# Nanobody substitutions against nucleoid-associated protein HRbin17_00113

Target, the bacterial nucleoid-associated protein HRbin17_00113: MLPSSLQQLLGKHFLRWQEQAQKMAERLQTMRLEGQAGGGQVRAIVTGTGELLEIHIDPQLLMPENHDLLEDLIVVAVRDAVRQAEETQRQQFQEMLGQLPLGGLFGLGR

Starting binder, a 114-residue nanobody (VHH): DVQLQESGGGLVQAGGSLRLSCAASGSIDGFEIMGWWRQAPGKEREFVARIRKDGYTALADSVKGRFTISIDSAENTLALQMNRLKPEDTAVYYCFAITTGLYWGQGTQVTVSS

Folding the sequences together gives this model.
């Protein structure tokens, strides 16, 4: 069982953490990140949370013989965009942890 | 700067088998998608098979059940096993790879005789 003074400190930091997490989620949702494939022939736009918003296709790919190539390029562009969202989320989370007074309480960083 | 080189093409009788290989100058594990396209004389290129980084594969309907695509990470190669070959499979077979760029090999001839 934790001492009452430590329980009170942890409760206070938990509320602050919730506020920072909400701010982070809102920032991520407003971000626009671009992935691309085939030297930019396909571009995908996602939010910082990874929600796909737009696909942009070079009109030269809109020929019937390019059907399977186009599908492959779309997959790669979307995956590229989602990876950028995942990296952005990781960076935002690390920044959020750096703003909280949790380091002395837990002893070991991660 | 990425180079792809096909091998394993040749002449085979109908009903026979061939195995194509594609070697890459860089690590094959770095590509999002690899696969094979083919082009018969006077025809447009057509998709044959693809394999994704996670191992998911797709094949053209015309080759399903006869062709298998695989990656050998130890040898850093992509392979296409072609069984029960038909004269209609006669074509130049091209290896391709997709990252943010798109790369093609020089092609290897496959000829299937009656």
């Amino acid at each position: 069982m934790l001492p009452s003074s430590l329980q009170q400190l942890l409760g206070k930091h938990f509320l602050r953490w919730q506020e920072q997490a909400q701010k982070m989620a809102e920032r991520l949702q407003t971000m626009r990140l671009e992935g691309q494939a085939g030297g930019g022939q396909v571009r995908a736009i996602v939010t910082g949370t990874g929600e796909l918003l737009e696909i942009h296709i070079d009109p030269q790919l809109l020929m019937p013989e390019n059907h399977d190539l186009l599908e492959d390029l779309i997959v790669v562009a979307v995956r590229d965009a989602v990876r950028q969202a995942e990296e952005t989320q990781r960076q935002q989370f690390q920044e959020m942890l750096g703003q909280l007074p949790l380091g002395g309480l837990f002893g070991l960083g991660r | 700067d990425v180079q792809l080189q096909e091998s394993g093409g040749g002449l085979v009788q109908a009903g026979g088998s061939l195995r194509l290989s594609c070697a890459a100058s860089g690590s094959i594990d770095g590509f999002e998608i690899m696969g094979w396209w083919r082009q018969a004389p006077g025809k447009e290129r057509e998709f044959v098979a693809r394999i994704r980084k996670d191992g998911y594969t797709a094949l053209a309907d015309s080759v399903k059940g006869r062709f298998t695509i695989s990656i050998d990470s130890a040898e850093n190669t992509l392979a296409l096993q072609m069984n029960r070959l038909k004269p209609e499979d006669t074509a130049v077979y091209y290896c391709f790879a997709i990252t943010t760029g798109l790369y093609w090999g020089q092609g290897t001839q496959v000829t299937v005789s009656s």

The site lay mainly along a target helix, with acidic Asp68, Glu71 and Asp72 toward one end, basic Arg79 and Arg83 toward the other, and a hydrophobic strip formed by Leu69, Leu73 and Val76. Beside it, the target loop residues Gly38 and Gly39 made backbone hydrogen bonds with binder Thr100. Numbering is sequential along each chain and follows no antibody scheme.

All structures and binding outcomes here were computed, and none was measured.

## 1. I98A/L102N

Once I98A/L102N was in the sequence, predicted affinity was lower than for the starting design, which remained the current lead. In CDR3, Ile98 had rested against target Asp72, Leu73 and Val76, and Leu102 against target Leu69. The variant could not be placed reliably. Loss of hydrophobic surface was a plausible cause, though the effects of the substitutions could not be separated.

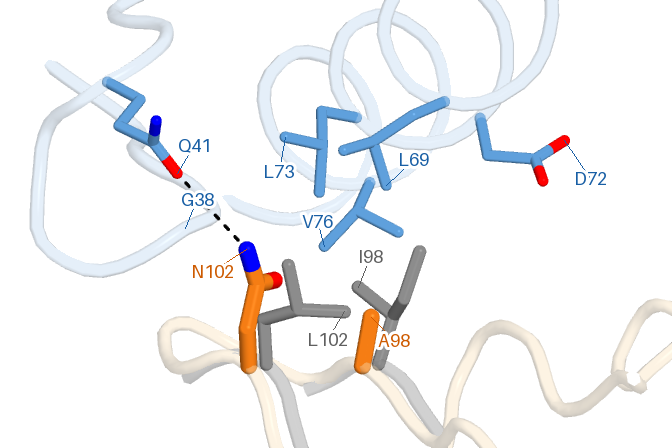
I98A/L102N, with old side chains in gray, new ones in orange and target residues, including Leu69, Asp72, Leu73 and Val76, in blue. In every panel, a dashed line is a polar contact in that particular model; the description keeps to bonds found in a majority of the models.

## 2. L102W

For L102W, the predicted binding verdict was unfavorable, and leucine stayed. Leu102 had packed against target Leu69, whereas the tryptophan variant had no dependable binding geometry. The indole ring may have been a poor fit despite being hydrophobic.

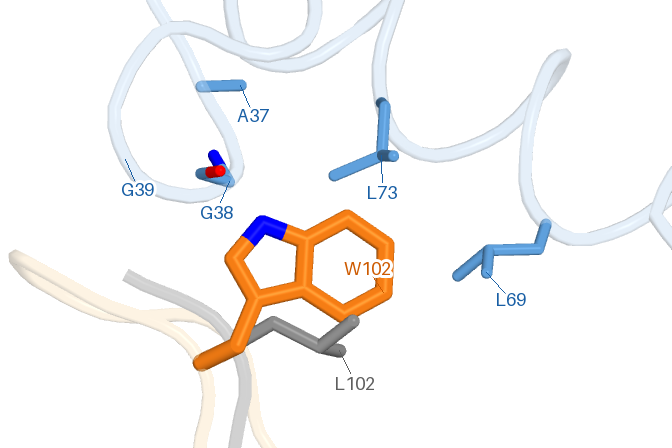
L102W laid onto the earlier design's pose, with target Ala37, Gly38, Gly39, Leu69 and Leu73.

## 3. I33T

In a word, the prediction for I33T was worse, so it was dropped. Ile33 in CDR1 had lain against target Asp72 and Val76. Threonine is also branched but is smaller and polar, and perhaps covered this patch less well. Its contacts were too uncertain to read.

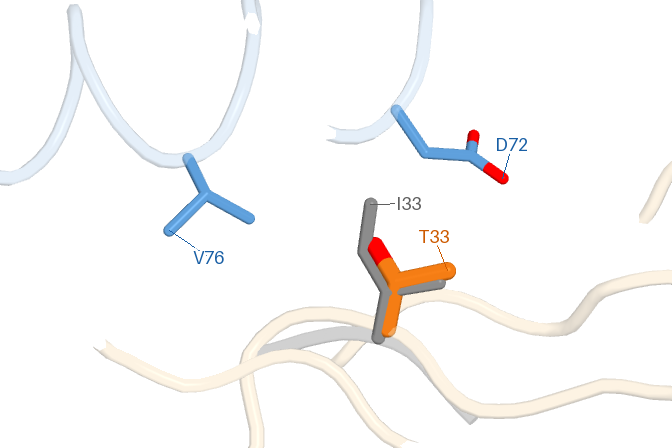
I33T beside target Asp72 and Val76.

## 4. A58K/F96I

Introducing A58K/F96I improved modelled binding, and this design became the current lead. Ala58 in CDR2 had made no lasting contact, but Lys58 formed salt bridges with target Asp68 and Glu71. Binder position 96 stayed marginal, grazing target Asp72 as phenylalanine and target Leu69 as isoleucine.

Elsewhere, binder Arg50 lost its bridge to target Asp68, and binder Ile98 its packing on target Asp72. A long, positive side chain at the acidic patch was the likelier source of the gain, but neither substitution was tried alone.

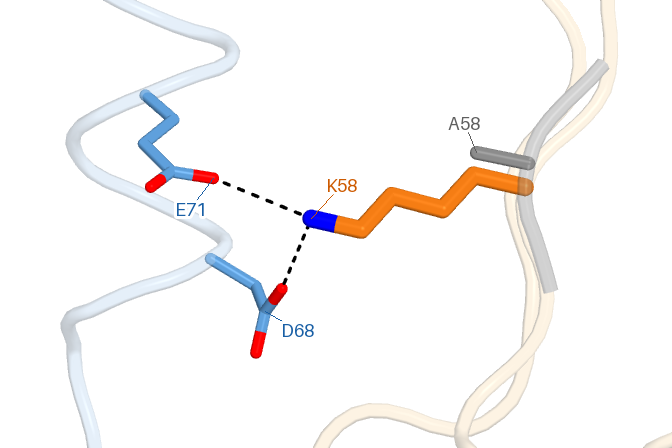
A58K with target Asp68 and Glu71.

## 5. R50I

The R50I binder was predicted to underperform the current lead and was set aside. Arg50 in CDR2 had both packed against target Asp72 and formed a salt bridge with it. Isoleucine kept only the packing, suggesting that the charge pairing was useful.

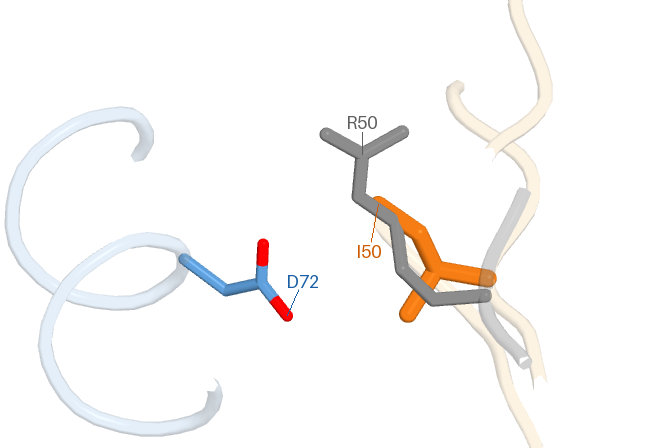
R50I next to target Asp72.

## 6. R52Q

In silico, the R52Q variant's affinity improved over the current lead, which it replaced. Arg52 in CDR2 had held a positive charge close to target Arg79. Neutral glutamine hydrogen-bonded to that arginine instead, so the gain probably came from exchanging repulsion for a favorable polar contact.

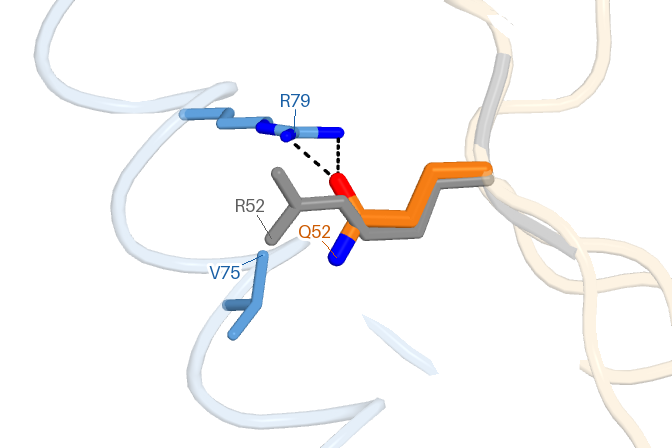
R52Q with target Val75 and Arg79.

## 7. E32Q/R50K

With E32Q/R50K in place, expected affinity was lower, and neither substitution was kept. Glu32 in CDR1 had formed salt bridges with target Arg79 and Arg83. Glutamine preserved its packing on target Val76 but replaced the bridges with a hydrogen bond to Arg79.

Binder Lys50 contacted target Asp72 as arginine had, while binder Lys58 lost its bridges to target Asp68 and Glu71. Weaker charge pairing at both ends of the site could explain the decline, which could not be assigned to either substitution alone.

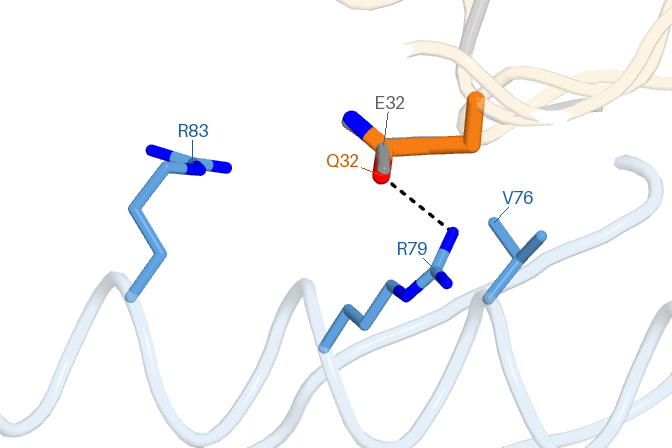
E32Q with target Val76, Arg79 and Arg83.

## 8. I33L

The computed verdict on I33L was unfavorable, leaving the current lead unchanged. Leucine retained isoleucine's contact with target Asp72 but lost the one with Val76. Because these side chains are isomers, the result pointed to shape, with isoleucine's branch near the backbone apparently suiting this surface better.

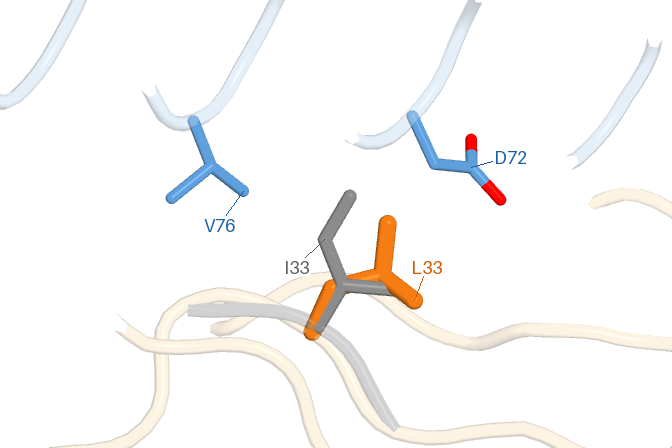
I33L beside target Asp72 and Val76.

## 9. I98L

Put briefly, I98L was far worse in the prediction, and it was discarded. Binder Ile98 had packed against target Leu73 and Val76. Leucine kept these contacts and added target Asp72, so the contacts did not explain the large drop. The different branching may have strained the fit or changed the conformation of CDR3.

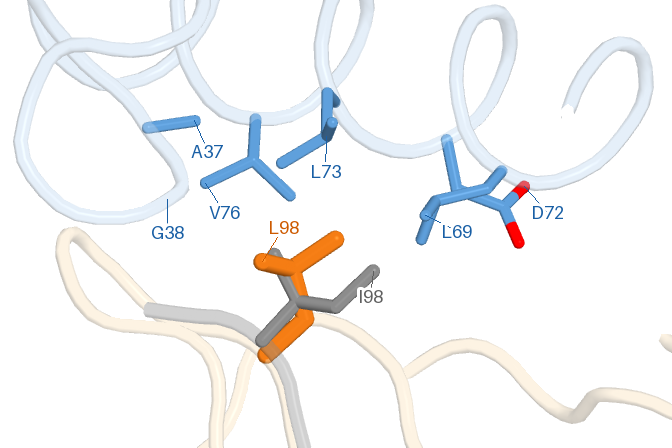
I98L among target Ala37, Gly38, Leu69, Asp72, Leu73 and Val76.

## 10. E32D/L102F

Introducing E32D/L102F brought a steep decline in predicted binding, and the current lead stood. Binder Glu32 had reached target Val76, Arg79 and Arg83, while binder Leu102 had rested on target Gly38 and Leu69. No trustworthy arrangement emerged for the variant. Aspartate's shorter reach, phenylalanine's rigid ring or both could have been responsible.

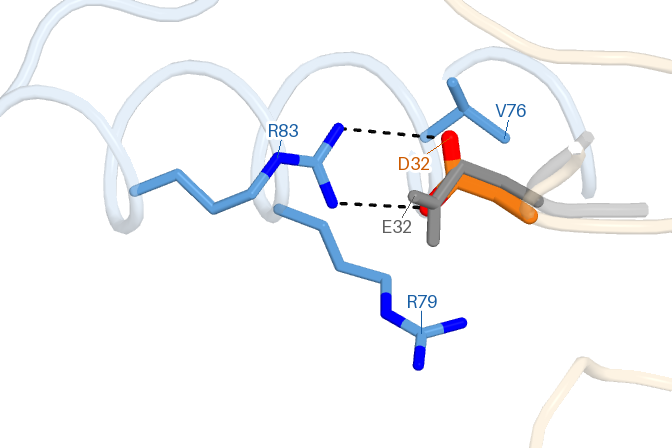
E32D with target Val76, Arg79 and Arg83.

## 11. R50Q/L102M

As modelled, the R50Q/L102M binder underperformed the current lead by a wide margin and was not carried forward. Gln50 offered target Asp72 a hydrogen bond in place of arginine's salt bridge and packing. Met102 stayed on target Leu69 but traded target Gly38 for Leu73. A cost for removing the charge would agree with R50I, although the more flexible methionine may also have contributed.

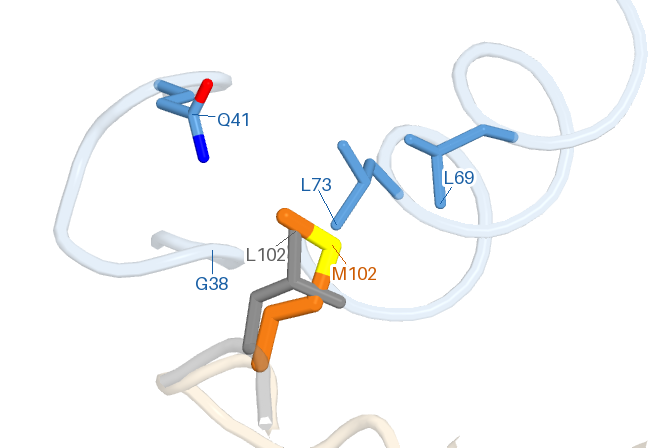
L102M with target Gly38, Gln41, Leu69 and Leu73.

## 12. K58Y

The K58Y variant's computed affinity declined relative to the current lead, so lysine was retained. The salt bridges to target Asp68 and Glu71 disappeared, and tyrosine found no stable partner. Binder Arg50 regained its bridge to target Asp68, evidently without making up the loss. This supported a contribution from lysine's charge pairing.

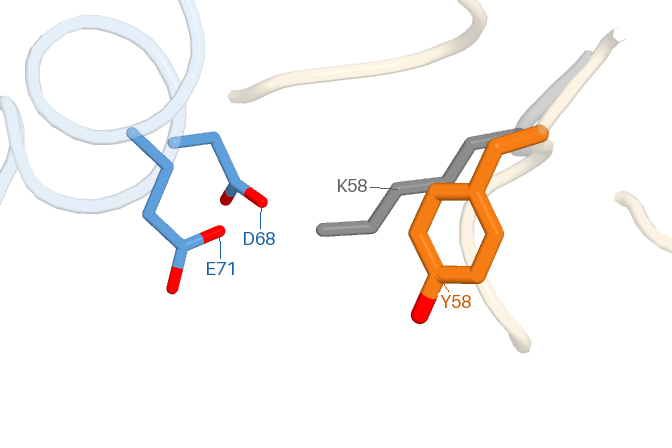
K58Y with target Asp68 and Glu71.

## 13. T99N

Once T99N was in the sequence, predicted affinity was higher, and this design became the current lead. Thr99 in CDR3 had only brushed target Ala37, Gly38 and Val76. Asparagine did the same and also lightly touched target Gln36. Such faint contacts did not account for the gain, though an effect on the shape of the binder loop was possible.

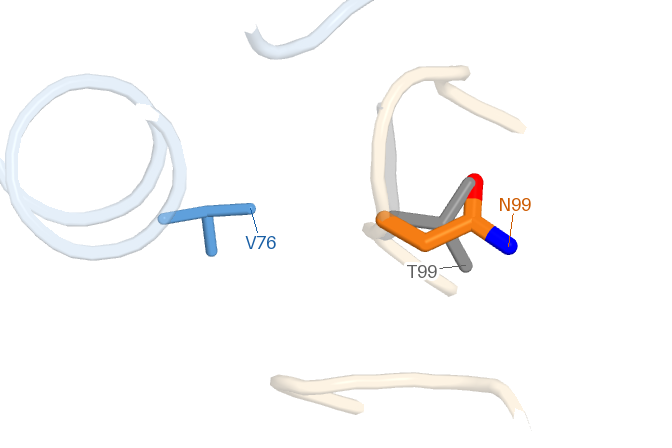
T99N near target Val76.

## 14. I33P

For I33P, the modelled verdict was strongly unfavorable, and isoleucine stayed. Proline still met target Asp72 but no longer Val76. Neighboring binder Glu32 also left Val76, gaining packing and a backbone hydrogen bond with target Arg79, while binder Gln52 lost its hydrogen bond to that arginine. Proline's constrained backbone probably rearranged CDR1, spreading the disruption beyond its own position.

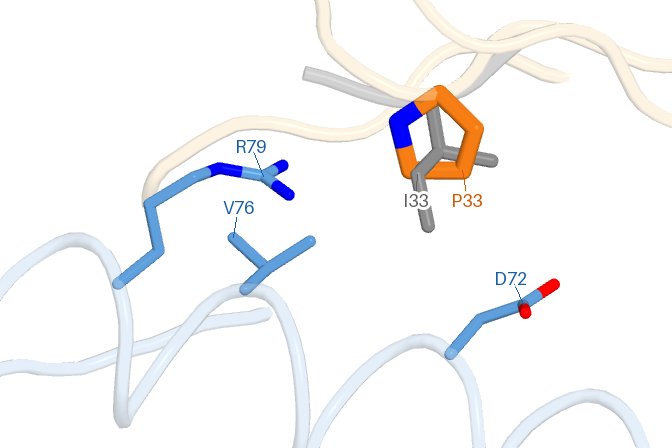
I33P with target Asp72, Val76 and Arg79.

## 15. K53R

In a word, the prediction for K53R was neutral, and the current lead was kept. Lys53 in CDR2 had no persistent target contact. Arginine came near the like-charged target Arg83, but any repulsion appeared too small to matter.

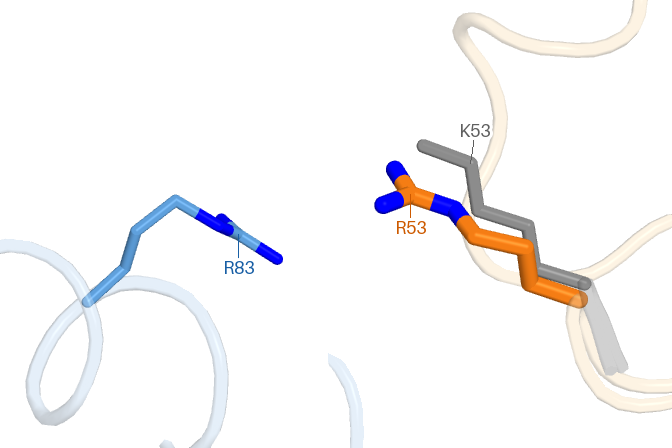
K53R near target Arg83.

## 16. D54G

Introducing D54G produced no clear shift in predicted binding, and it was not adopted. Neither aspartate nor glycine at this CDR2 position engaged the target steadily, which probably explained why the side chain was dispensable.

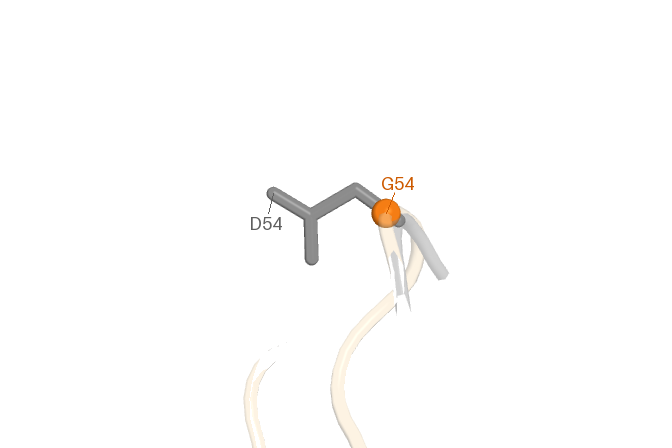
D54G, with no target residue close enough to be drawn.

## Final design

The best design overall was design 13, which carried R52Q/A58K/F96I/T99N. Its predicted binding was far better than that of the starting nanobody, and its interface was modelled with moderate confidence.

Final sequence: DVQLQESGGGLVQAGGSLRLSCAASGSIDGFEIMGWWRQAPGKEREFVARIQKDGYTKLADSVKGRFTISIDSAENTLALQMNRLKPEDTAVYYCIAINTGLYWGQGTQVTVSS

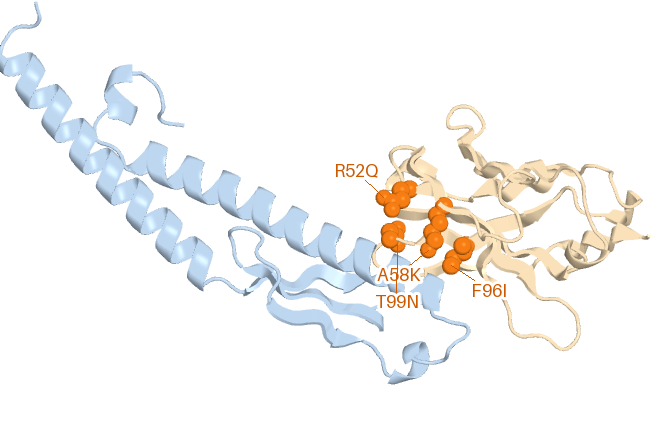
The final complex, with the target in pale blue, the binder in pale orange and the R52Q/A58K/F96I/T99N side chains as orange spheres.

## What this target wants from a binder

The predictions favored charges that complemented each end of the target helix. At the acidic end, binder Lys58 paired with target Asp68 and Glu71, and binder Arg50 with target Asp72. At the basic end, binder Glu32 paired with target Arg79 and Arg83, and neutral, polar Gln52 on the binder hydrogen-bonded to Arg79.

Along the hydrophobic strip, they favored aliphatic side chains of particular shapes: binder Ile33, Ile98 and Leu102. Asparagine was preferred to threonine at binder position 99 for unclear reasons, while the separate value of Ile96 remained unknown. Binder Trp37, Arg45, Phe47 and Thr100 also contacted the target in the final model but were never varied, nor was binder Glu44, which sat against the like-charged target Glu65.

On the binder, the predictions argued against arginine at 52, loss of the positive charge at 50 or 58, proline or threonine at 33, and tryptophan at 102. Shortening or neutralizing Glu32 also fared poorly, though each was tried only alongside another substitution. Even exchanging isoleucine for leucine at 33 or 98 lowered predicted binding, so similar chemistry was no guarantee of a similar fit.